# Editing a minibinder against glycine cleavage system H protein

The target is a bacterial glycine cleavage system H protein.

Target sequence: MEFPKELRYSEEHEWTKTEDGNKVRIGITAFAQDELGDIVFVELPEVGDELTADEPFGSVESVKTVSELYAPVSGKVVEVNTDLDDSPELVNESPYEKAWMVVVELSDSSELEKLMTAEQYEELIKED

Starting binder: LRFILEIFRQLRQLLREIIVFLYRYIKRNPGRSDRAREMLKAVIRLYKRVRKIVRRLEAEVAREQR

Predicted complex (target, then binder):
Amino acid sequence: MEFPKELRYSEEHEWTKTEDGNKVRIGITAFAQDELGDIVFVELPEVGDELTADEPFGSVESVKTVSELYAPVSGKVVEVNTDLDDSPELVNESPYEKAWMVVVELSDSSELEKLMTAEQYEELIKED
Amino acid sequence: LRFILEIFRQLRQLLREIIVFLYRYIKRNPGRSDRAREMLKAVIRLYKRVRKIVRRLEAEVAREQR
């Protein structure tokens, strides 16, 4: 299972991709969707909502369980991926590309320094 | 207030069971599932509303215990 090296990762299995304009794109990792199984729906915040690092911002519902989504960084939601409303299976099929969840305009860019590299994240999931 | 919270928690669980049932039905019946897909969307919308109600009631119960 590969983890893109350009991304940063949280302990709660969210990935972040830094984008222009002090923005970060967020989703869940291939490991997280594999553990959850078939995704039935997702619940995401709305544009304008404020996220706080390490607090819940949404949820992912699978046939097995419900999992909370935890914000890897703090900021204001500026985009939400509404394709997941009709096509939640994209989380299983394309977790890093089509199934991004939100884009956040950062409140505190230093929070990115606390996130893991792909190598560190890979070490985290091996400890399971 | 706790009684009302428990009622909505039971409703939340029932709606989740209906969602899983419809999902499995759609998977087993790929060519004959259009109505079930519409029902699934509607039940998901209702489930999300009930979850919000549960969260508000849980917060209210927590405030009463302070």

All structures and binding effects here are model predictions, and experiments might show something different.

## 1. K48Y

Should K48Y be avoided?

Result: Yes, predicted binding drops. Lys48, on the binder's second helix, packs against the target's Phe41. Tyrosine might seem a natural partner for that ring, but the variant has no reliable pose to explain the loss. The starting design remains the incumbent.

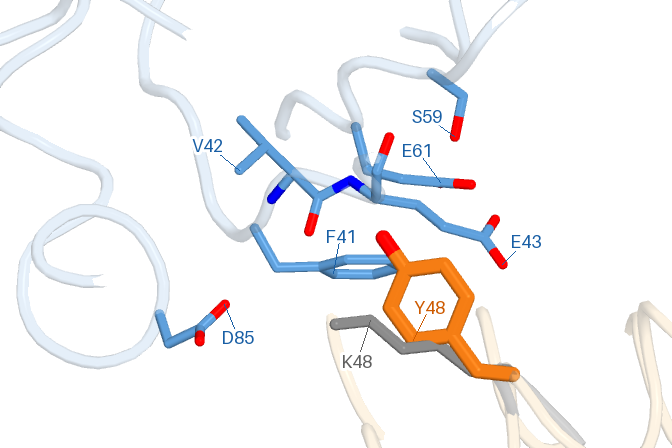
K48Y laid onto the earlier design's pose near Phe41 and Asp85, with the old side chain gray, the new one orange and target residues blue. Each close-up shows one of several predicted models, with close polar atoms joined by dashes; the text goes by what most predictions agree on, which may be fewer bonds.

## 2. I19M

Is I19M an improvement or a regression?

Result: Neither; it is predicted to perform on par. Ile19, on the first helix, only grazes the target's Val40 and Phe41, so another hydrophobic residue may change little, though the variant's placement is uncertain. Ile19 stays.

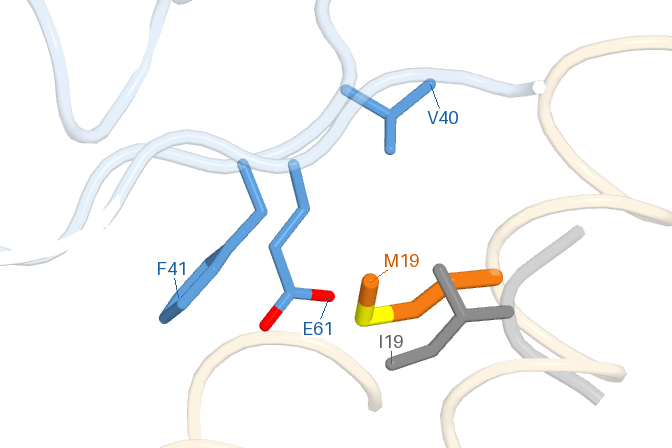
I19M beside the target's Val40, Phe41 and Glu61.

## 3. R51L

Does R51L do anything to binding?

Result: Yes, it greatly strengthens predicted binding. On the second helix, Arg51 forms salt bridges with the target's Glu43 and Glu61 and a hydrogen bond with Ser59. Leucine trades these for packing against Phe41 and Glu43.

Elsewhere, the binder's Arg12 picks up Glu61, Lys48 pairs with the target's Asp85, and Val20 settles against its Val63. Covering Phe41 with a nonpolar group is plausibly worth more than the original charge pairs, especially when other residues can supply new ones. This variant becomes the incumbent.

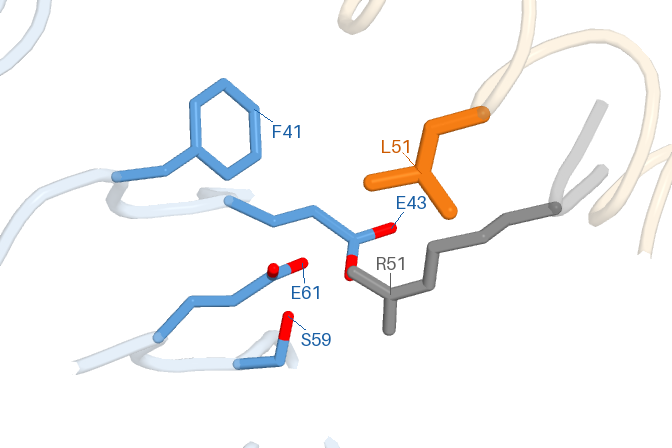
R51L among the target's Phe41, Glu43, Ser59 and Glu61.

## 4. Y47V

Should Y47V be avoided?

Result: Yes, modelled binding falls sharply. Tyr47, on the second helix, lies against the target's Phe41 and Glu61 and hydrogen-bonds to the latter. The variant cannot be placed with confidence, but valine, short and without a hydroxyl, probably fills neither role. Tyr47 stays.

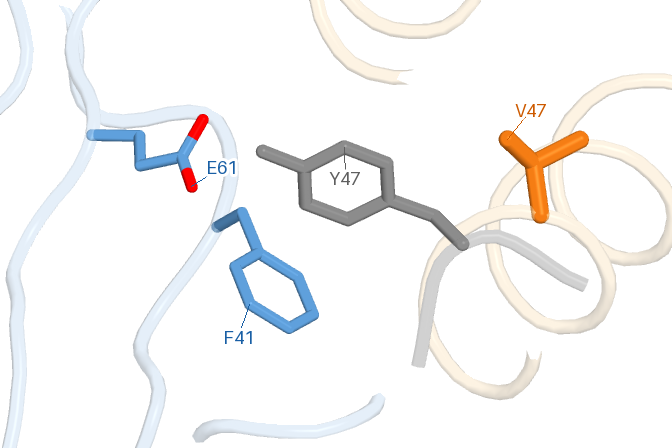
Y47V laid onto the earlier design's pose beside the target's Phe41 and Glu61.

## 5. R16N

Does R16N improve on the incumbent or fall behind it?

Result: It is predicted to fall far behind. From the first helix, Arg16 makes a salt bridge with the target's Glu61, hydrogen-bonds to the Ser62 backbone and rests on Val66. No dependable pose emerges with asparagine, which likely lacks the reach and charge required. The edit is dropped.

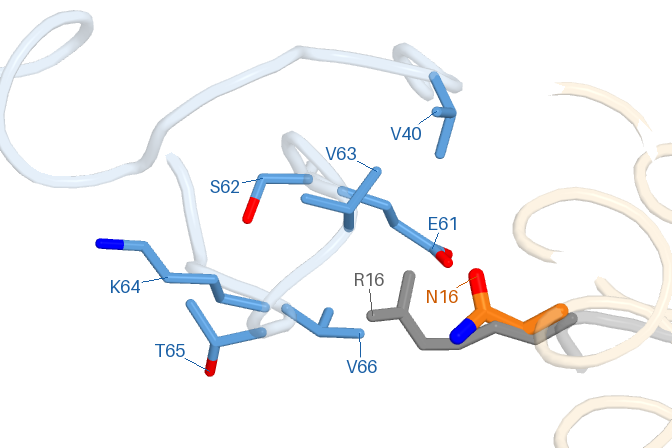
R16N laid onto the earlier design's pose near the target's Glu61, Ser62 and Val66.

## 6. R16Q

Does R16Q affect binding?

Result: Yes, predicted binding is much weaker. Glutamine is longer than asparagine but still cannot form a salt bridge with the target's Glu61, and the pose is again uncertain. Hydrogen-bonding ability alone seems insufficient, so Arg16 stays.

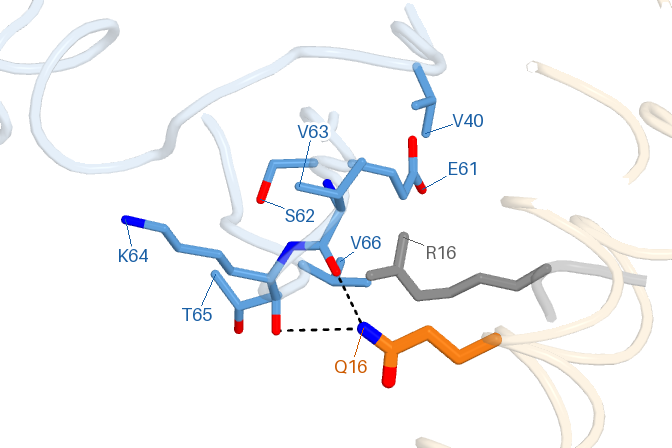
R16Q near the target's Glu61, Ser62 and Val66.

## 7. R24L

Should R24L be avoided?

Result: No, it boosts predicted binding. At this first-helix position, arginine and leucine both merely brush the target's Val63, so the contacts do not explain the gain. The incumbent now carries R51L+R24L.

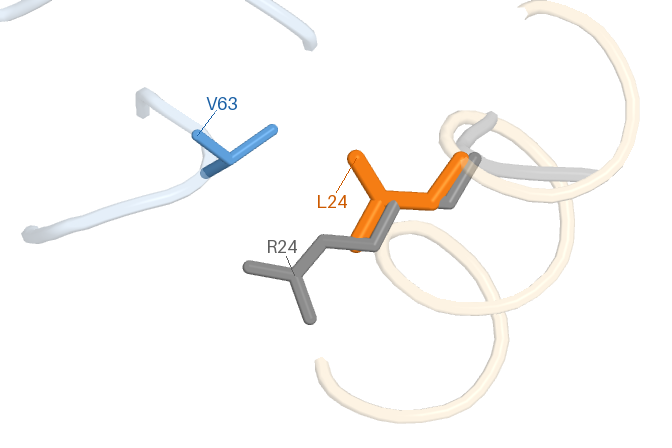
R24L beside the target's Val63.

## 8. Y47V

With Leu24 in place, is Y47V an improvement or a regression?

Result: A large predicted regression, as before. Removing the ring that meets the target's Phe41 and Glu61 again leaves no trustworthy pose. Leu24 apparently cannot compensate, and Tyr47 is retained.

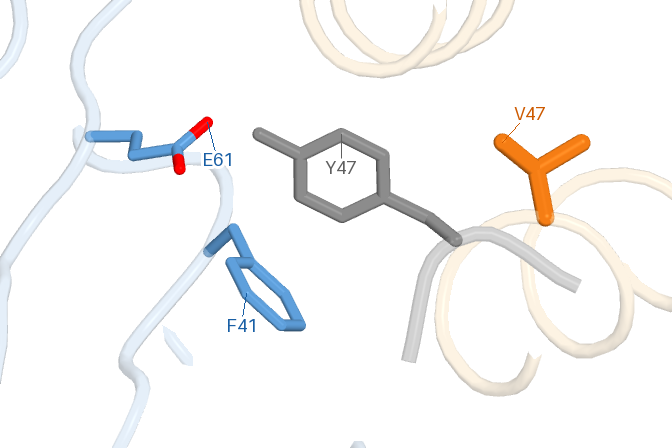
Y47V beside the target's Phe41 and Glu61.

## 9. R35M

Does R35M change binding at all?

Result: Not really; the prediction is neutral. Neither arginine nor methionine at this second-helix position makes lasting contact with the target, which probably explains why the charge is dispensable. The incumbent stands.

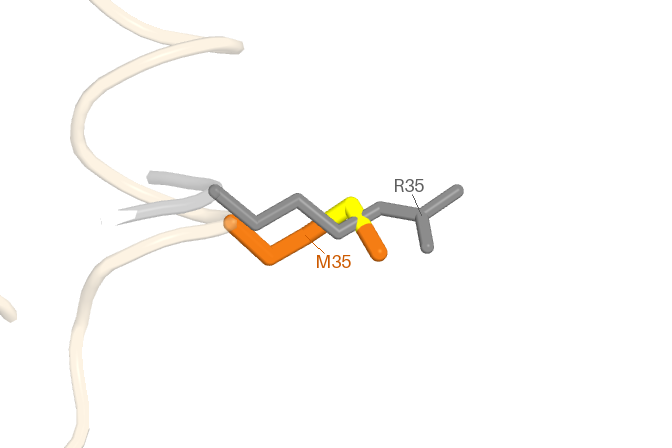
R35M, with no target residue close enough to be drawn.

## 10. R16F

Should R16F be avoided?

Result: Yes, computed binding drops steeply. Phenylalanine packs against the target's Val40 and Glu61, but arginine's salt bridge, backbone hydrogen bond and Val66 contact are gone. Together with the two amides, this suggests the site needs a long, positively charged hydrogen-bond donor. Arg16 stays.

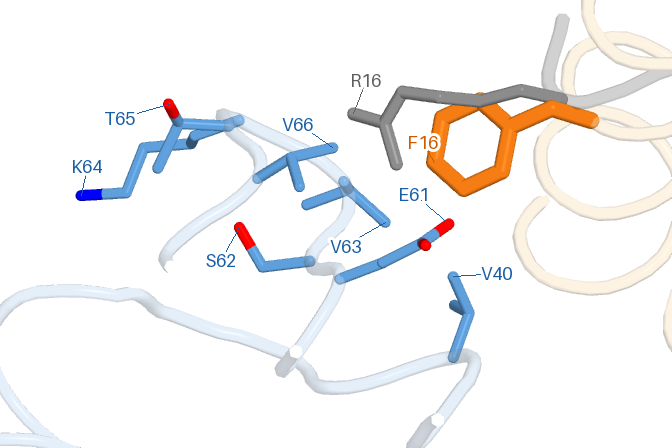
R16F near the target's Val40, Glu61, Ser62 and Val66.

## 11. V20R

Is V20R a step forward or back?

Result: A long step back in predicted binding. Val20, on the first helix, makes a compact hydrophobic contact with the target's Val63. Arginine may be too large and polar for that spot, although the variant's pose is too doubtful to tell. The edit is discarded.

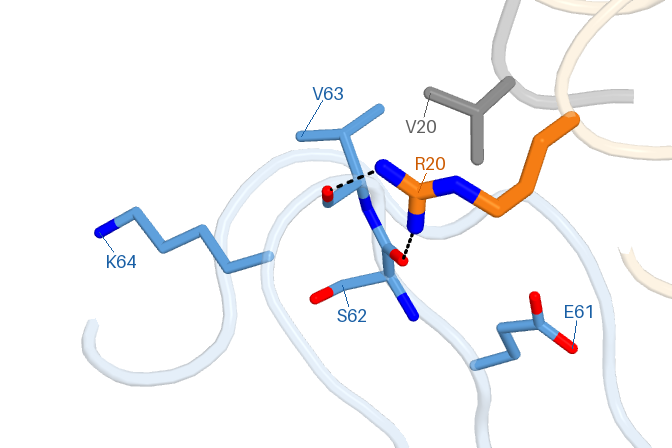
V20R next to the target's Val63 and Lys64.

## 12. K52A

Does K52A make any difference to binding?

Result: Not really; predicted binding is about the same. Lys52, on the second helix, forms a salt bridge with the target's Glu46, while alanine holds no steady contact. That pair seems to add little, perhaps because water competes for both charges. The incumbent keeps Lys52.

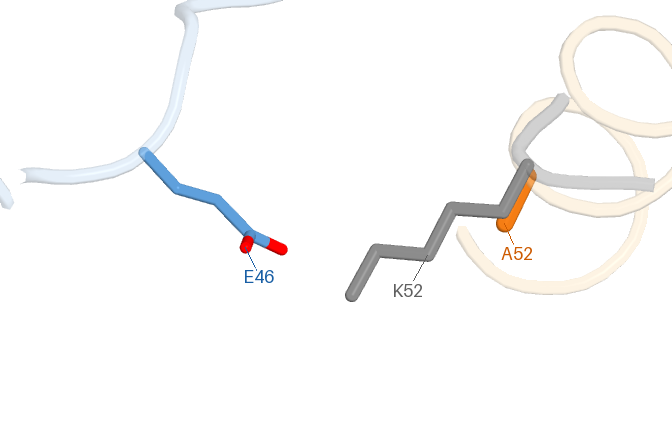
K52A near the target's Glu46.

## 13. R55S

Should R55S be avoided?

Result: Yes, binding is expected to weaken. Arg55, a turn further along the helix, pairs with the target's Glu43, and serine keeps no stable contact. The binder's Leu51 also loses its packing on Glu43, and Arg12 its bridge to Glu61. Unlike Lys52, Arg55 appears to steady other parts of the interface, and it stays.

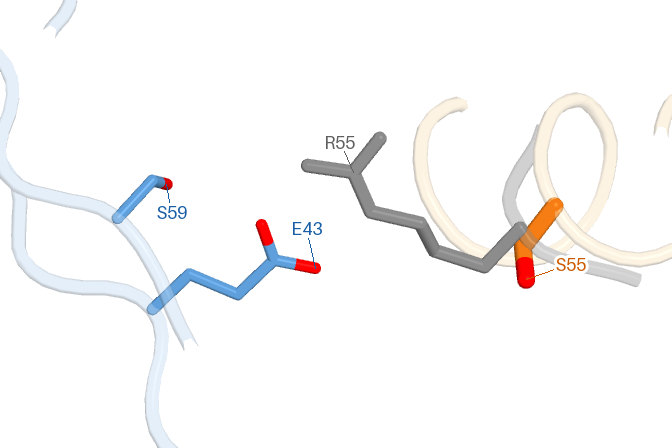
R55S near the target's Glu43 and Ser59.

## 14. I44M

Is I44M better or worse than the incumbent?

Result: Neither; the two are predicted to be on par. Ile44, on the second helix, sits against the target's Phe41, whereas methionine leans on Asp86 and Pro88. One packing contact seems to be exchanged for another of similar value, and the edit is not kept.

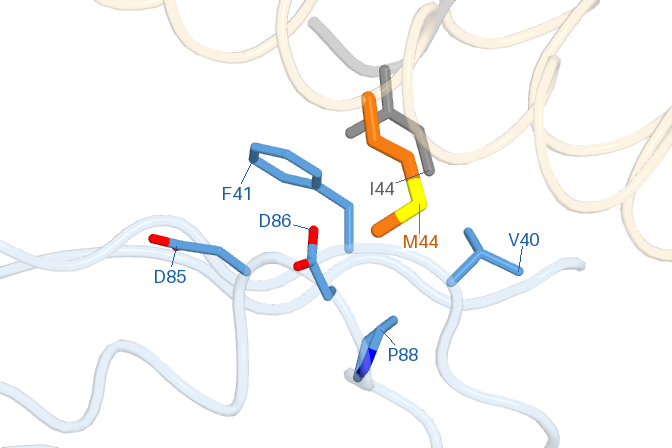
I44M near the target's Phe41, Asp86 and Pro88.

## 15. I44R

Does I44R do anything to binding?

Result: Yes, it strengthens modelled binding. Arginine keeps isoleucine's contact with the target's Phe41, reaches Pro88 as methionine does, and adds a hydrogen bond to the Val40 backbone. A long stem with a polar tip appears to suit this site, even though the binder's Arg12 loses its bridge to Glu61 and Lys48 no longer packs on Phe41. The incumbent becomes R51L+R24L+I44R.

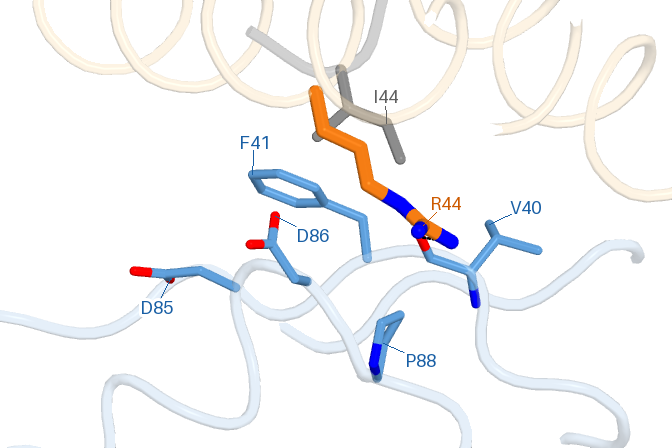
I44R near the target's Val40, Phe41 and Pro88.

## 16. R12H

Should R12H be avoided?

Result: Yes, predicted binding declines. Arg12, on the first helix, now has no steady target contact, and histidine only skims the target's Glu61. However, the binder's Arg44 and Leu51 both come off Phe41, while Lys48 regains it. The cost may therefore be indirect, through a shift in how the binder sits. Arg12 stays.

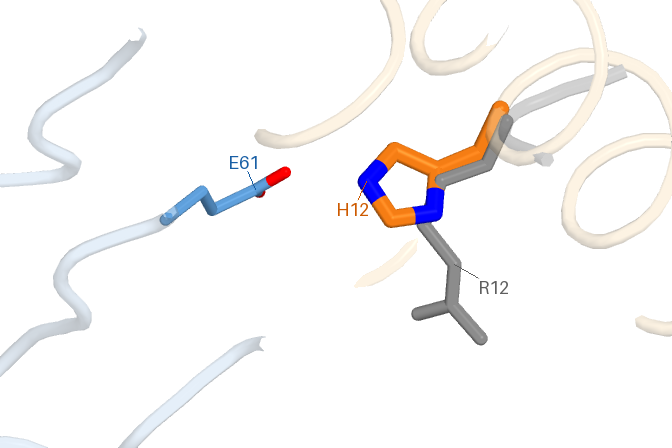
R12H near the target's Glu61.

## 17. L51H

Is L51H an improvement or a regression?

Result: A severe regression in predicted binding. Histidine packs against and hydrogen-bonds to the target's Glu43 but gives up leucine's contact with Phe41. The binder's Arg44 also leaves Phe41 and Arg16 leaves Val66, though Lys48 returns to Phe41. As with the original arginine, polar bonds here seem a poor substitute for covering that ring. Leu51 stays.

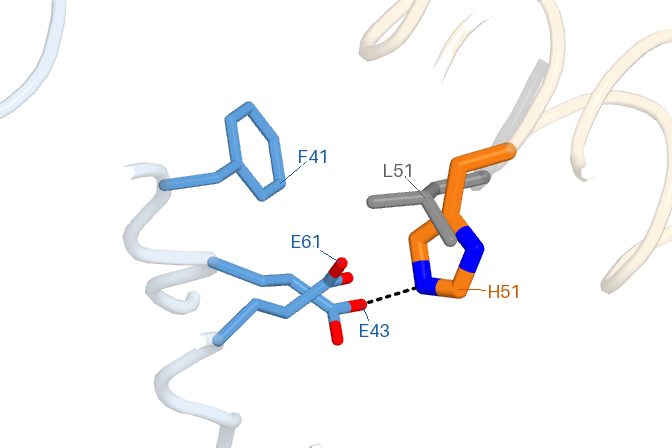
L51H among the target's Phe41, Glu43 and Glu61.

## 18. F8W

Does F8W affect binding at all?

Result: Not really; it is neutral in the prediction. Neither ring at this first-helix position consistently touches the target, so the extra bulk likely has nothing to act on. The incumbent is unchanged.

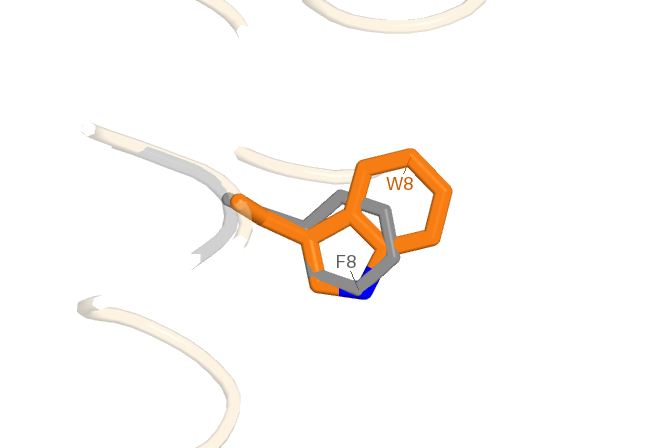
F8W, with no target residue near enough to be drawn.

## What this target wants

The best design is R51L+R24L+I44R. It is predicted to bind far better than the start, with a confidently modelled interface.

Final binder: LRFILEIFRQLRQLLREIIVFLYLYIKRNPGRSDRAREMLKAVRRLYKRVLKIVRRLEAEVAREQR

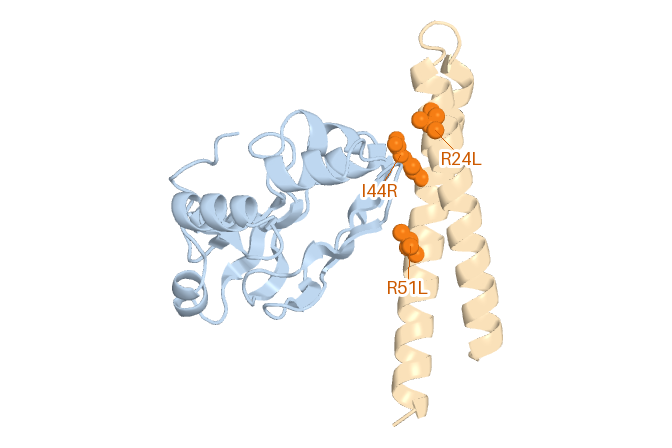
The final complex, with the target pale blue, the binder pale orange and the side chains that differ from the start as orange spheres.

On the binder's second helix, the predictions favor surrounding the target's Phe41 with nonpolar leucine at 51, tyrosine at 47 and arginine at 44. The tyrosine also hydrogen-bonds to the target's Glu61, and the arginine to its Val40 backbone.

On the first helix, they favor arginine at 16, reaching the target's Glu61 and the Ser62 and Val63 backbone, and compact, hydrophobic valine at 20 against Val63. Leucine is preferred to arginine at 24, for unclear reasons. The binder's Tyr23 and Lys27 engage the target's Asp38, but neither was edited.

Positive charge helps selectively on this acidic surface. The predictions favor keeping the binder's Arg55 for Glu43, Lys48 for Asp85, and Arg12 despite its lack of steady contact. Positions 8, 19, 35 and 52 tolerate the substitutions tried. The changes they most disfavor are removing the charge at 16, shrinking Tyr47, introducing arginine at 20 and putting a polar side chain at 51.